# Fitting a nanobody to nicotinamidase

A cysteine sits at the heart of this binding site on nicotinamidase, on a helix surrounded by loops rich in aromatic residues. Every structure and outcome below was computed, and none has been tested at the bench.

Target sequence: MSTSTHPIDTPTHRALLIVDVQPTFCEGGSLPVAGGNDVAHAVASFASLHRDHYDTLVTTQDWHVDPGDHFSDEPDFVDSWPPHGVAGTEEAELHPALSELYPEVTVKKGMHAAAYSGFEAVDGDDRPLAAILREYEITDVDVVGLAESHCVKATALDAVREGLTVRVLTDLTAPVTPEQGEAARAELAAAGVQLIPSSQVAQEPSGQVPGGAPGKSSGKTVREGAGEG

Starting nanobody: QVQLQESGGGLVQAGGSLRLSCAASGSDVIFNIMGWYRQAPGKLRELVAAIDVNGITKYADSVKGRFTISRDNAKNTVYLQMNSLKAEDTAVYYCNAVVMFMYDKEEYWGQGTQVTVSS

Backbone model:
């Protein structure tokens, strides 16, 4: 894909934003989304196979330190509910399917207040996601993860507000309900977010050169191992 | 669109038993909470029992030890086994199902099934 032929074009730098792919939001978790485990596995496979399409992989996590009155070990199921995404639990960690991914950036949100968008998240040095993306000179983002209707939508809309060119890879998301998914897609499209299948990305030329230096390991098309020049 | 259909209500003598069922249909949705409420004439609707997707339960004090809630996630169905029924259990029983994600929820209600306990 080409963005421009002008001599002083700004280069395209793309990040993959993997939103809230955590056991808590998958089947068997505290707040399961139908298809959540399938999304986790599909995201892991896609990111591994197409790593070289992205300058930066980013994960976000919902990470509650103080659940407040909303959560209770003895919920009444009217005003209080079982906890989810509690900091330090396995349920709040990234889904095991992502264990071999090693993202360059991990940010956490929802520690002391409700947060849907990954742009409300910070890394271990309290740097907000927007600042991190600017440091990496990111111009474009592809957004995947859970849930399409909530955190994915909110993150993608905030990315537009940050001036980024935004795509949501629709086969790598799942909505909480089908109706909420339809509403989210309409809102995303109206805001200028492109809604595409991940297969479209797989057909695009890689923006990065696989390593020719000793010891490099990269994402690959079909036969790529560690590259040696 | 989600629809909830209760069954199993009816007339029963005090000390008897009934089993209520509620099946959800109409959408591929995971319900975080399914449960039963009841309402007698002139009274507010009250929680009888609830069960989350992972089997955590809550019972009203008035039914503990007599009622048992269970669910079949594959069938999107919740059950209420009501034993040792008393006249005070007479009410319309409503199925409730809740879809919850983080700080957002949607609730669905059945039309209700009458339970009448005769002395």

Numbering runs sequentially along each chain and follows no antibody scheme. In the starting model, the binder's CDR3 reached the target's Cys151 with Phe101 and Met102. CDR1 and CDR2 lay against nearby target loops, around Pro32 and Phe77.

## 1. Phe101Met + Asp104Gln

Phe101Met + Asp104Gln likely made a far poorer binder than the starting design. In CDR3, Phe101 had nestled among the target's Phe25, Val33, Ala147, His150, Cys151 and Val176, while Asp104 hydrogen-bonded to His150. The mutant could not be placed reliably. A flexible methionine may fill that pocket less well than a ring, though glutamine also removed a charge.

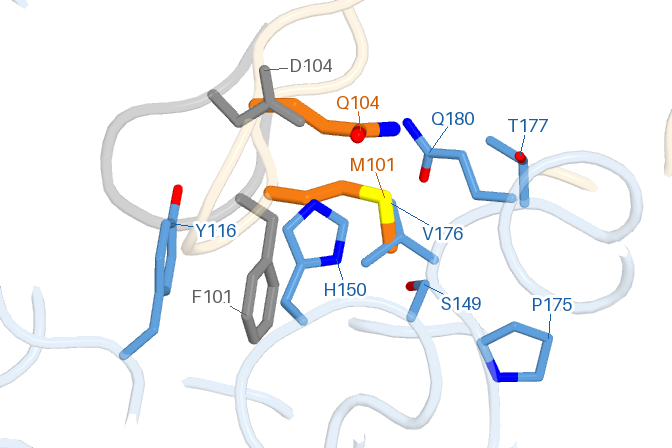
Phe101Met + Asp104Gln overlaid on the earlier pose near His150 and Val176, with old side chains gray, new ones orange and target residues blue. The close-ups each come from a single predicted structure, whose polar contacts are dashed; the text follows the consensus of the predictions, so the two can differ.

## 2. Asn32Arg + Phe101Tyr

With Asn32Arg + Phe101Tyr included, the binder was predicted to badly underperform the running best. Asn32 in CDR1 had only grazed the target's Ser30, Leu31 and Pro32, and no dependable pose emerged for the mutant. Tyrosine's hydroxyl may not suit the largely nonpolar pocket, or the bulky arginine may have crowded the target loop.

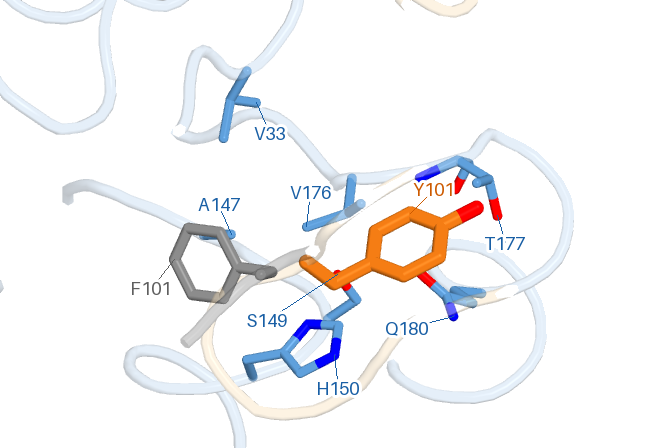
Phe101Tyr overlaid on the earlier pose near the target's Val33, Ala147 and Val176.

## 3. Asn54Arg + Glu106Tyr

Carrying Asn54Arg + Glu106Tyr, the nanobody was predicted to be a stronger binder than the running best. In CDR2, position 54 traded a hydrogen bond to the target's Gly29 backbone for packing against Ser30. In CDR3, Glu106 had only brushed the target's Thr177 and Gln180, whereas tyrosine lay against His150 and Gln180 and hydrogen-bonded to the histidine. Either substitution could have helped, and both were carried forward.

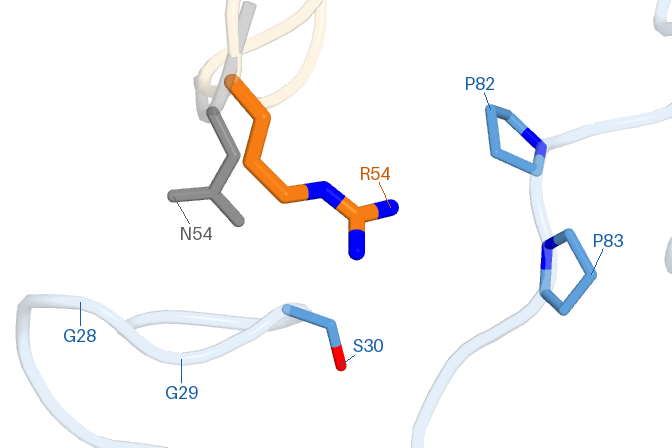
Asn54Arg beside the target's Gly28, Gly29 and Ser30.

## 4. Ile56Val + Lys58Arg

The Ile56Val + Lys58Arg variant was expected to bind about as well as the running best, which stayed in place. Position 56 in CDR2 shifted from the target's Pro82 to Pro75, and arginine rested on Phe77 as lysine had. Both substitutions preserved the side chain's character, which probably explains the tie.

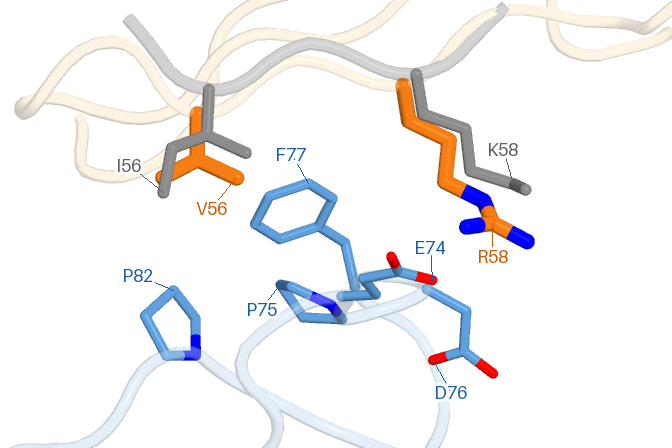
Ile56Val + Lys58Arg near the target's Pro75, Phe77 and Pro82.

## 5. Ser27Phe + Arg54Pro

Ser27Phe + Arg54Pro likely gave a much poorer binder than the running best. Ser27 in CDR1 had touched the target's Pro178, and Arg54 its Ser30, but the mutant's placement was uncertain. Proline may have distorted CDR2, or phenylalanine may have been too large beside the target helix.

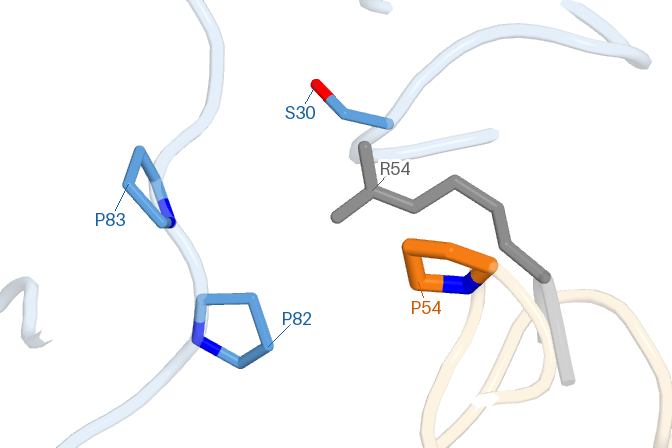
Arg54Pro overlaid on the earlier pose near the target's Ser30 and Pro82.

## 6. Tyr103Arg + Asp104Ile

With Tyr103Arg + Asp104Ile in CDR3, the binder was expected to underperform the running best. Arginine kept Tyr103's contact with the target's Ala114 and found the Pro67 backbone, but gave up hydrogen bonds to His64 and Tyr116. Isoleucine still touched Tyr116 without Asp104's hydrogen bonds to it, and the binder's Phe101 lost touch with that tyrosine too. Loosening this polar network plausibly hurt.

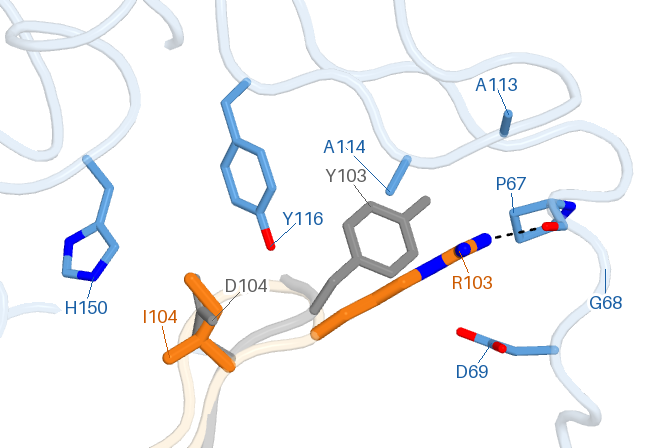
Tyr103Arg + Asp104Ile near the target's Pro67, Ala114 and Tyr116.

## 7. Arg54Met + Val99Asp

Carrying Arg54Met + Val99Asp, the nanobody was probably a far weaker binder than the running best. Arg54 had lain against the target's Ser30, and Val99 in CDR3 against Thr177. The mutant had no trustworthy pose. Aspartate may have put a charge where a nonpolar contact was needed, though losing the arginine could also have mattered.

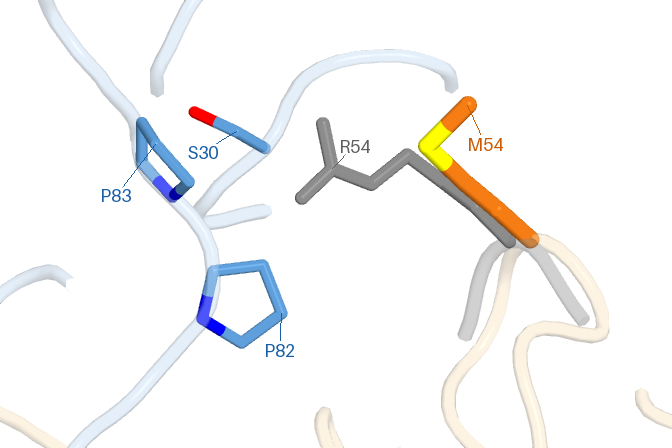
Arg54Met overlaid on the earlier pose near the target's Ser30 and Pro83.

## 8. Tyr103Phe + Asp104Trp

The Tyr103Phe + Asp104Trp variant was predicted to bind far less avidly than the running best. No convincing pose was found. Phenylalanine lacks the hydroxyl available to bond with the target's His64, while tryptophan put a large ring where a small acid had bonded to Tyr116. The latter was the more drastic change and seems the likelier cause.

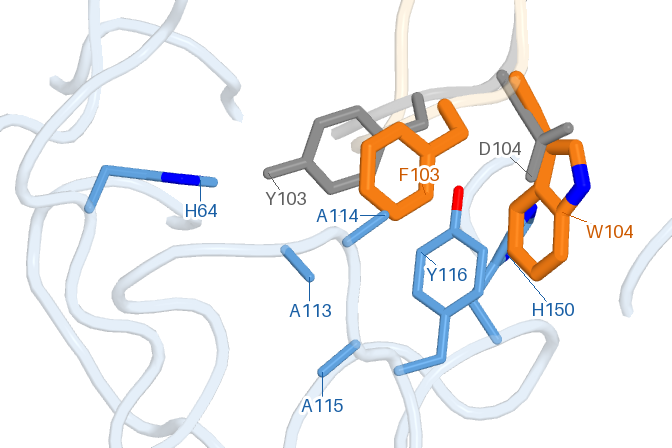
Tyr103Phe + Asp104Trp overlaid on the earlier pose near the target's His64 and Tyr116.

## 9. Val29Arg

Val29Arg in CDR1 likely made a better binder than the running best. Arginine kept valine's contact with the target's Thr177 and added a salt bridge to Glu179 on the adjoining helix. Its long stem can pack while its charged tip reaches the acid, which probably explains the gain. Contact with the target's Pro178 also passed from the binder's Ser27 to Asp28. Arg29 was carried forward.

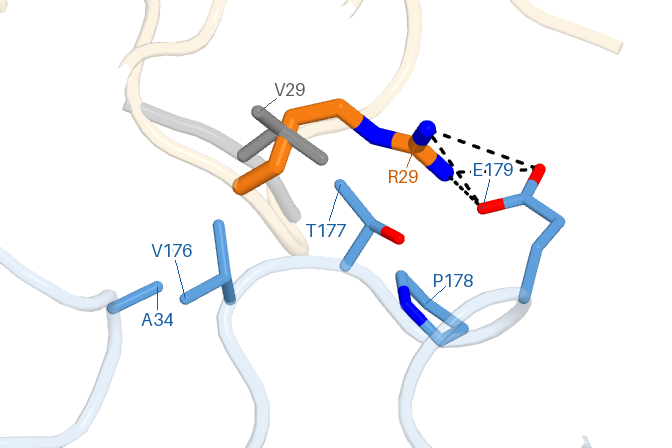
Val29Arg beside the target's Thr177, Pro178 and Glu179.

## 10. Asp28Ala + Tyr103Gly

With Asp28Ala + Tyr103Gly included, the binder was predicted to fall short of the running best. Alanine still touched the target's Pro178, but glycine lost Tyr103's contacts with Ala114 and Tyr116. A salt bridge that the running best now made between its Arg54 and the target's Glu91 also vanished. Glycine may have left CDR3 too flexible, although alanine's share is unknown.

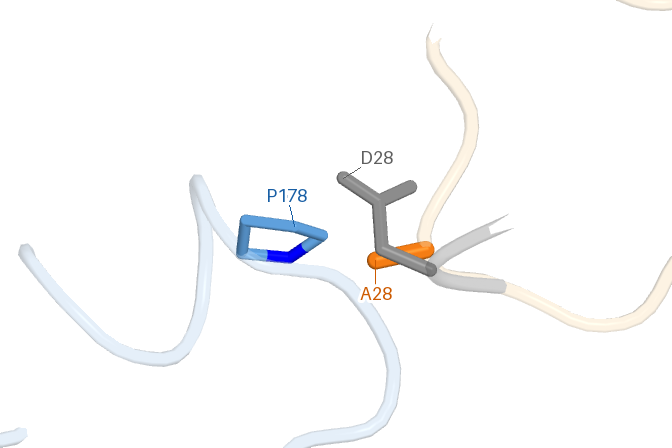
Asp28Ala beside the target's Pro178.

## 11. Tyr103Val

Carrying Tyr103Val, the nanobody was probably no different a binder from the running best, so tyrosine stayed. Valine only skimmed the target's Ala114 and Tyr116, while the binder's Met102 gained contact with Asp62. The ring at 103 thus appeared dispensable, suggesting that the earlier losses came from the partner substitutions or from the particular replacements chosen.

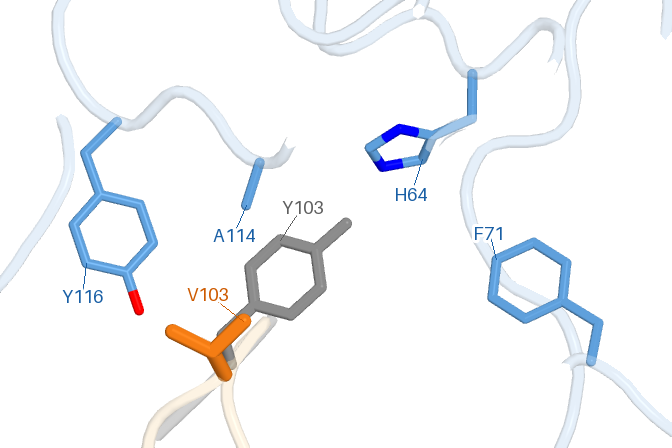
Tyr103Val near the target's Ala114 and Tyr116.

## 12. Phe101Leu + Asp104Asn

The Phe101Leu + Asp104Asn variant was expected to bind much less avidly than the running best. Leucine still reached the target's Phe25, His150 and Val176, but no longer Val33, Ala147 or Cys151. Asparagine kept a hydrogen bond to Tyr116 while losing Asp104's packing there and on His150. An underfilled pocket is a plausible explanation, though the lost charge may have contributed.

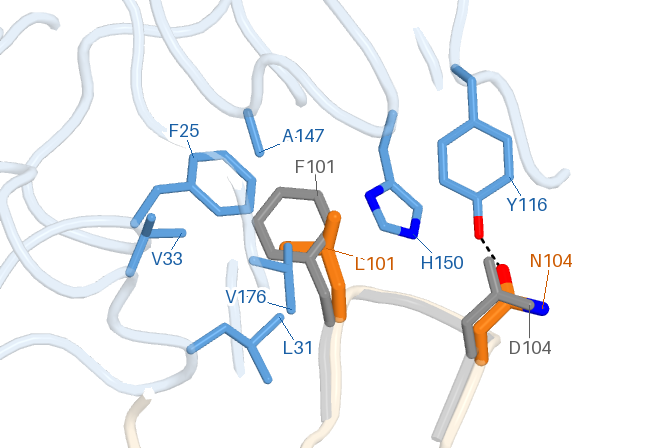
Phe101Leu + Asp104Asn among the target's Phe25, Tyr116, His150 and Val176.

## 13. Asn32Thr + Tyr106Thr

Asn32Thr + Tyr106Thr likely produced a better binder than the running best. Thr32 made only glancing contact with the target's Ser30 and Leu31. Thr106 gave up tyrosine's hold on His150 and merely brushed Gln180. Meanwhile, the binder's Asp104 switched its hydrogen bond from Tyr116 to His150, and Met100 settled against Leu31. The threonines' own contacts do not explain the gain. Both were carried forward.

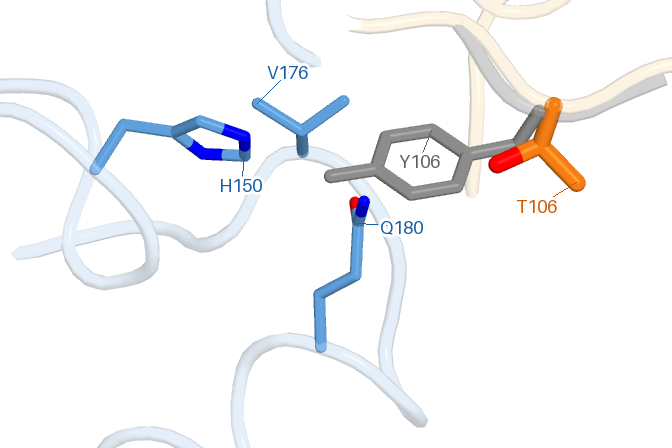
Tyr106Thr near the target's His150 and Gln180.

## 14. Arg29Val + Arg54Gln

With Arg29Val + Arg54Gln included, the binder was expected to trail the running best. Valine kept the contact with the target's Thr177 but lost the salt bridge to Glu179. Glutamine hydrogen-bonded to the target's Glu91 and Gly28 backbone, replacing the second salt bridge with neutral interactions. Losing both charge pairs probably hurt, consistent with the earlier gain from Arg29 alone.

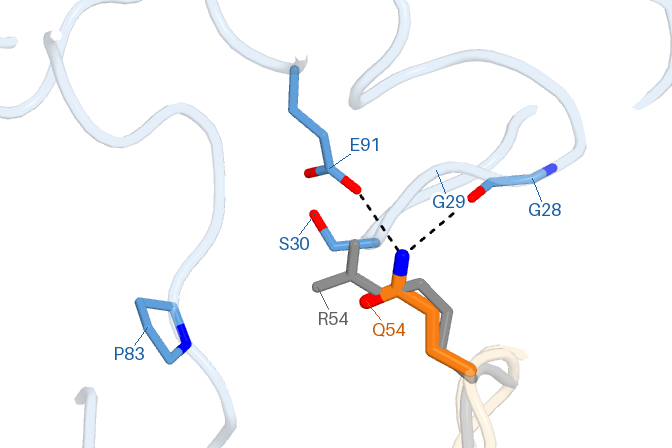
Arg54Gln near the target's Gly28, Ser30 and Glu91.

## 15. Ala50Ile + Phe101His

Carrying Ala50Ile + Phe101His, the nanobody was predicted to be a weaker binder than the running best. Isoleucine in CDR2 met the target's Phe77 as alanine had, although the binder's Asp52 lost contact with Pro82. Histidine occupied the pocket but missed Val33 and Cys151. Its smaller, more polar ring may fit less well, but isoleucine cannot be ruled out as the cause.

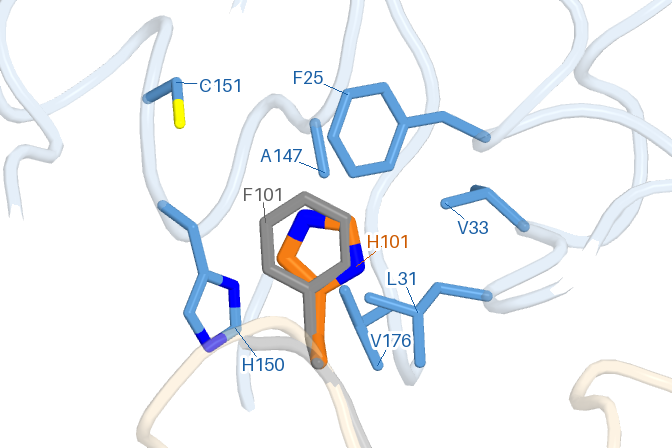
Phe101His among the target's Phe25, Val33, His150 and Cys151.

## What the target wants

The best design was mutant 13, which differed from the start by Val29Arg + Asn32Thr + Asn54Arg + Glu106Thr. It was predicted to bind far better than the start, with a confidently modelled interface.

Final nanobody: QVQLQESGGGLVQAGGSLRLSCAASGSDRIFTIMGWYRQAPGKLRELVAAIDVRGITKYADSVKGRFTISRDNAKNTVYLQMNSLKAEDTAVYYCNAVVMFMYDKTEYWGQGTQVTVSS

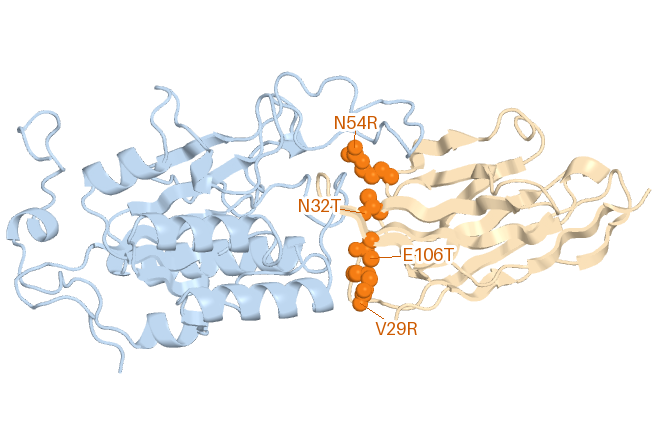
The final complex, with the target pale blue, the binder pale orange and side chains that differ from the start as orange spheres.

The predictions favored a hydrophobic CDR3 core, with Phe101 and Met102 against the target's Phe25 and Cys151, flanked by Val99 and Met100. Beside it, they favored a small acid at 104 that could hydrogen-bond to the target's His150. Every mutant that replaced Phe101 or Asp104 fared worse, although neither was ever changed alone.

Around that core, the binder's Ile30 covered the target's Pro32 loop, and Ile33 and CDR2 covered Phe77. The predictions favored arginines at 29 and 54, facing the target's Glu179 and Glu91, with the clearest evidence for 29. Threonines at 32 and 106 were favored as a pair, while 56, 58 and 103 allowed some variation.

On this computed evidence, the changes to avoid are a smaller or more polar residue at 101, loss of the acid at 104 and removal of the two arginines, with more tentative warnings against a charge at 99, proline at 54 and glycine at 103.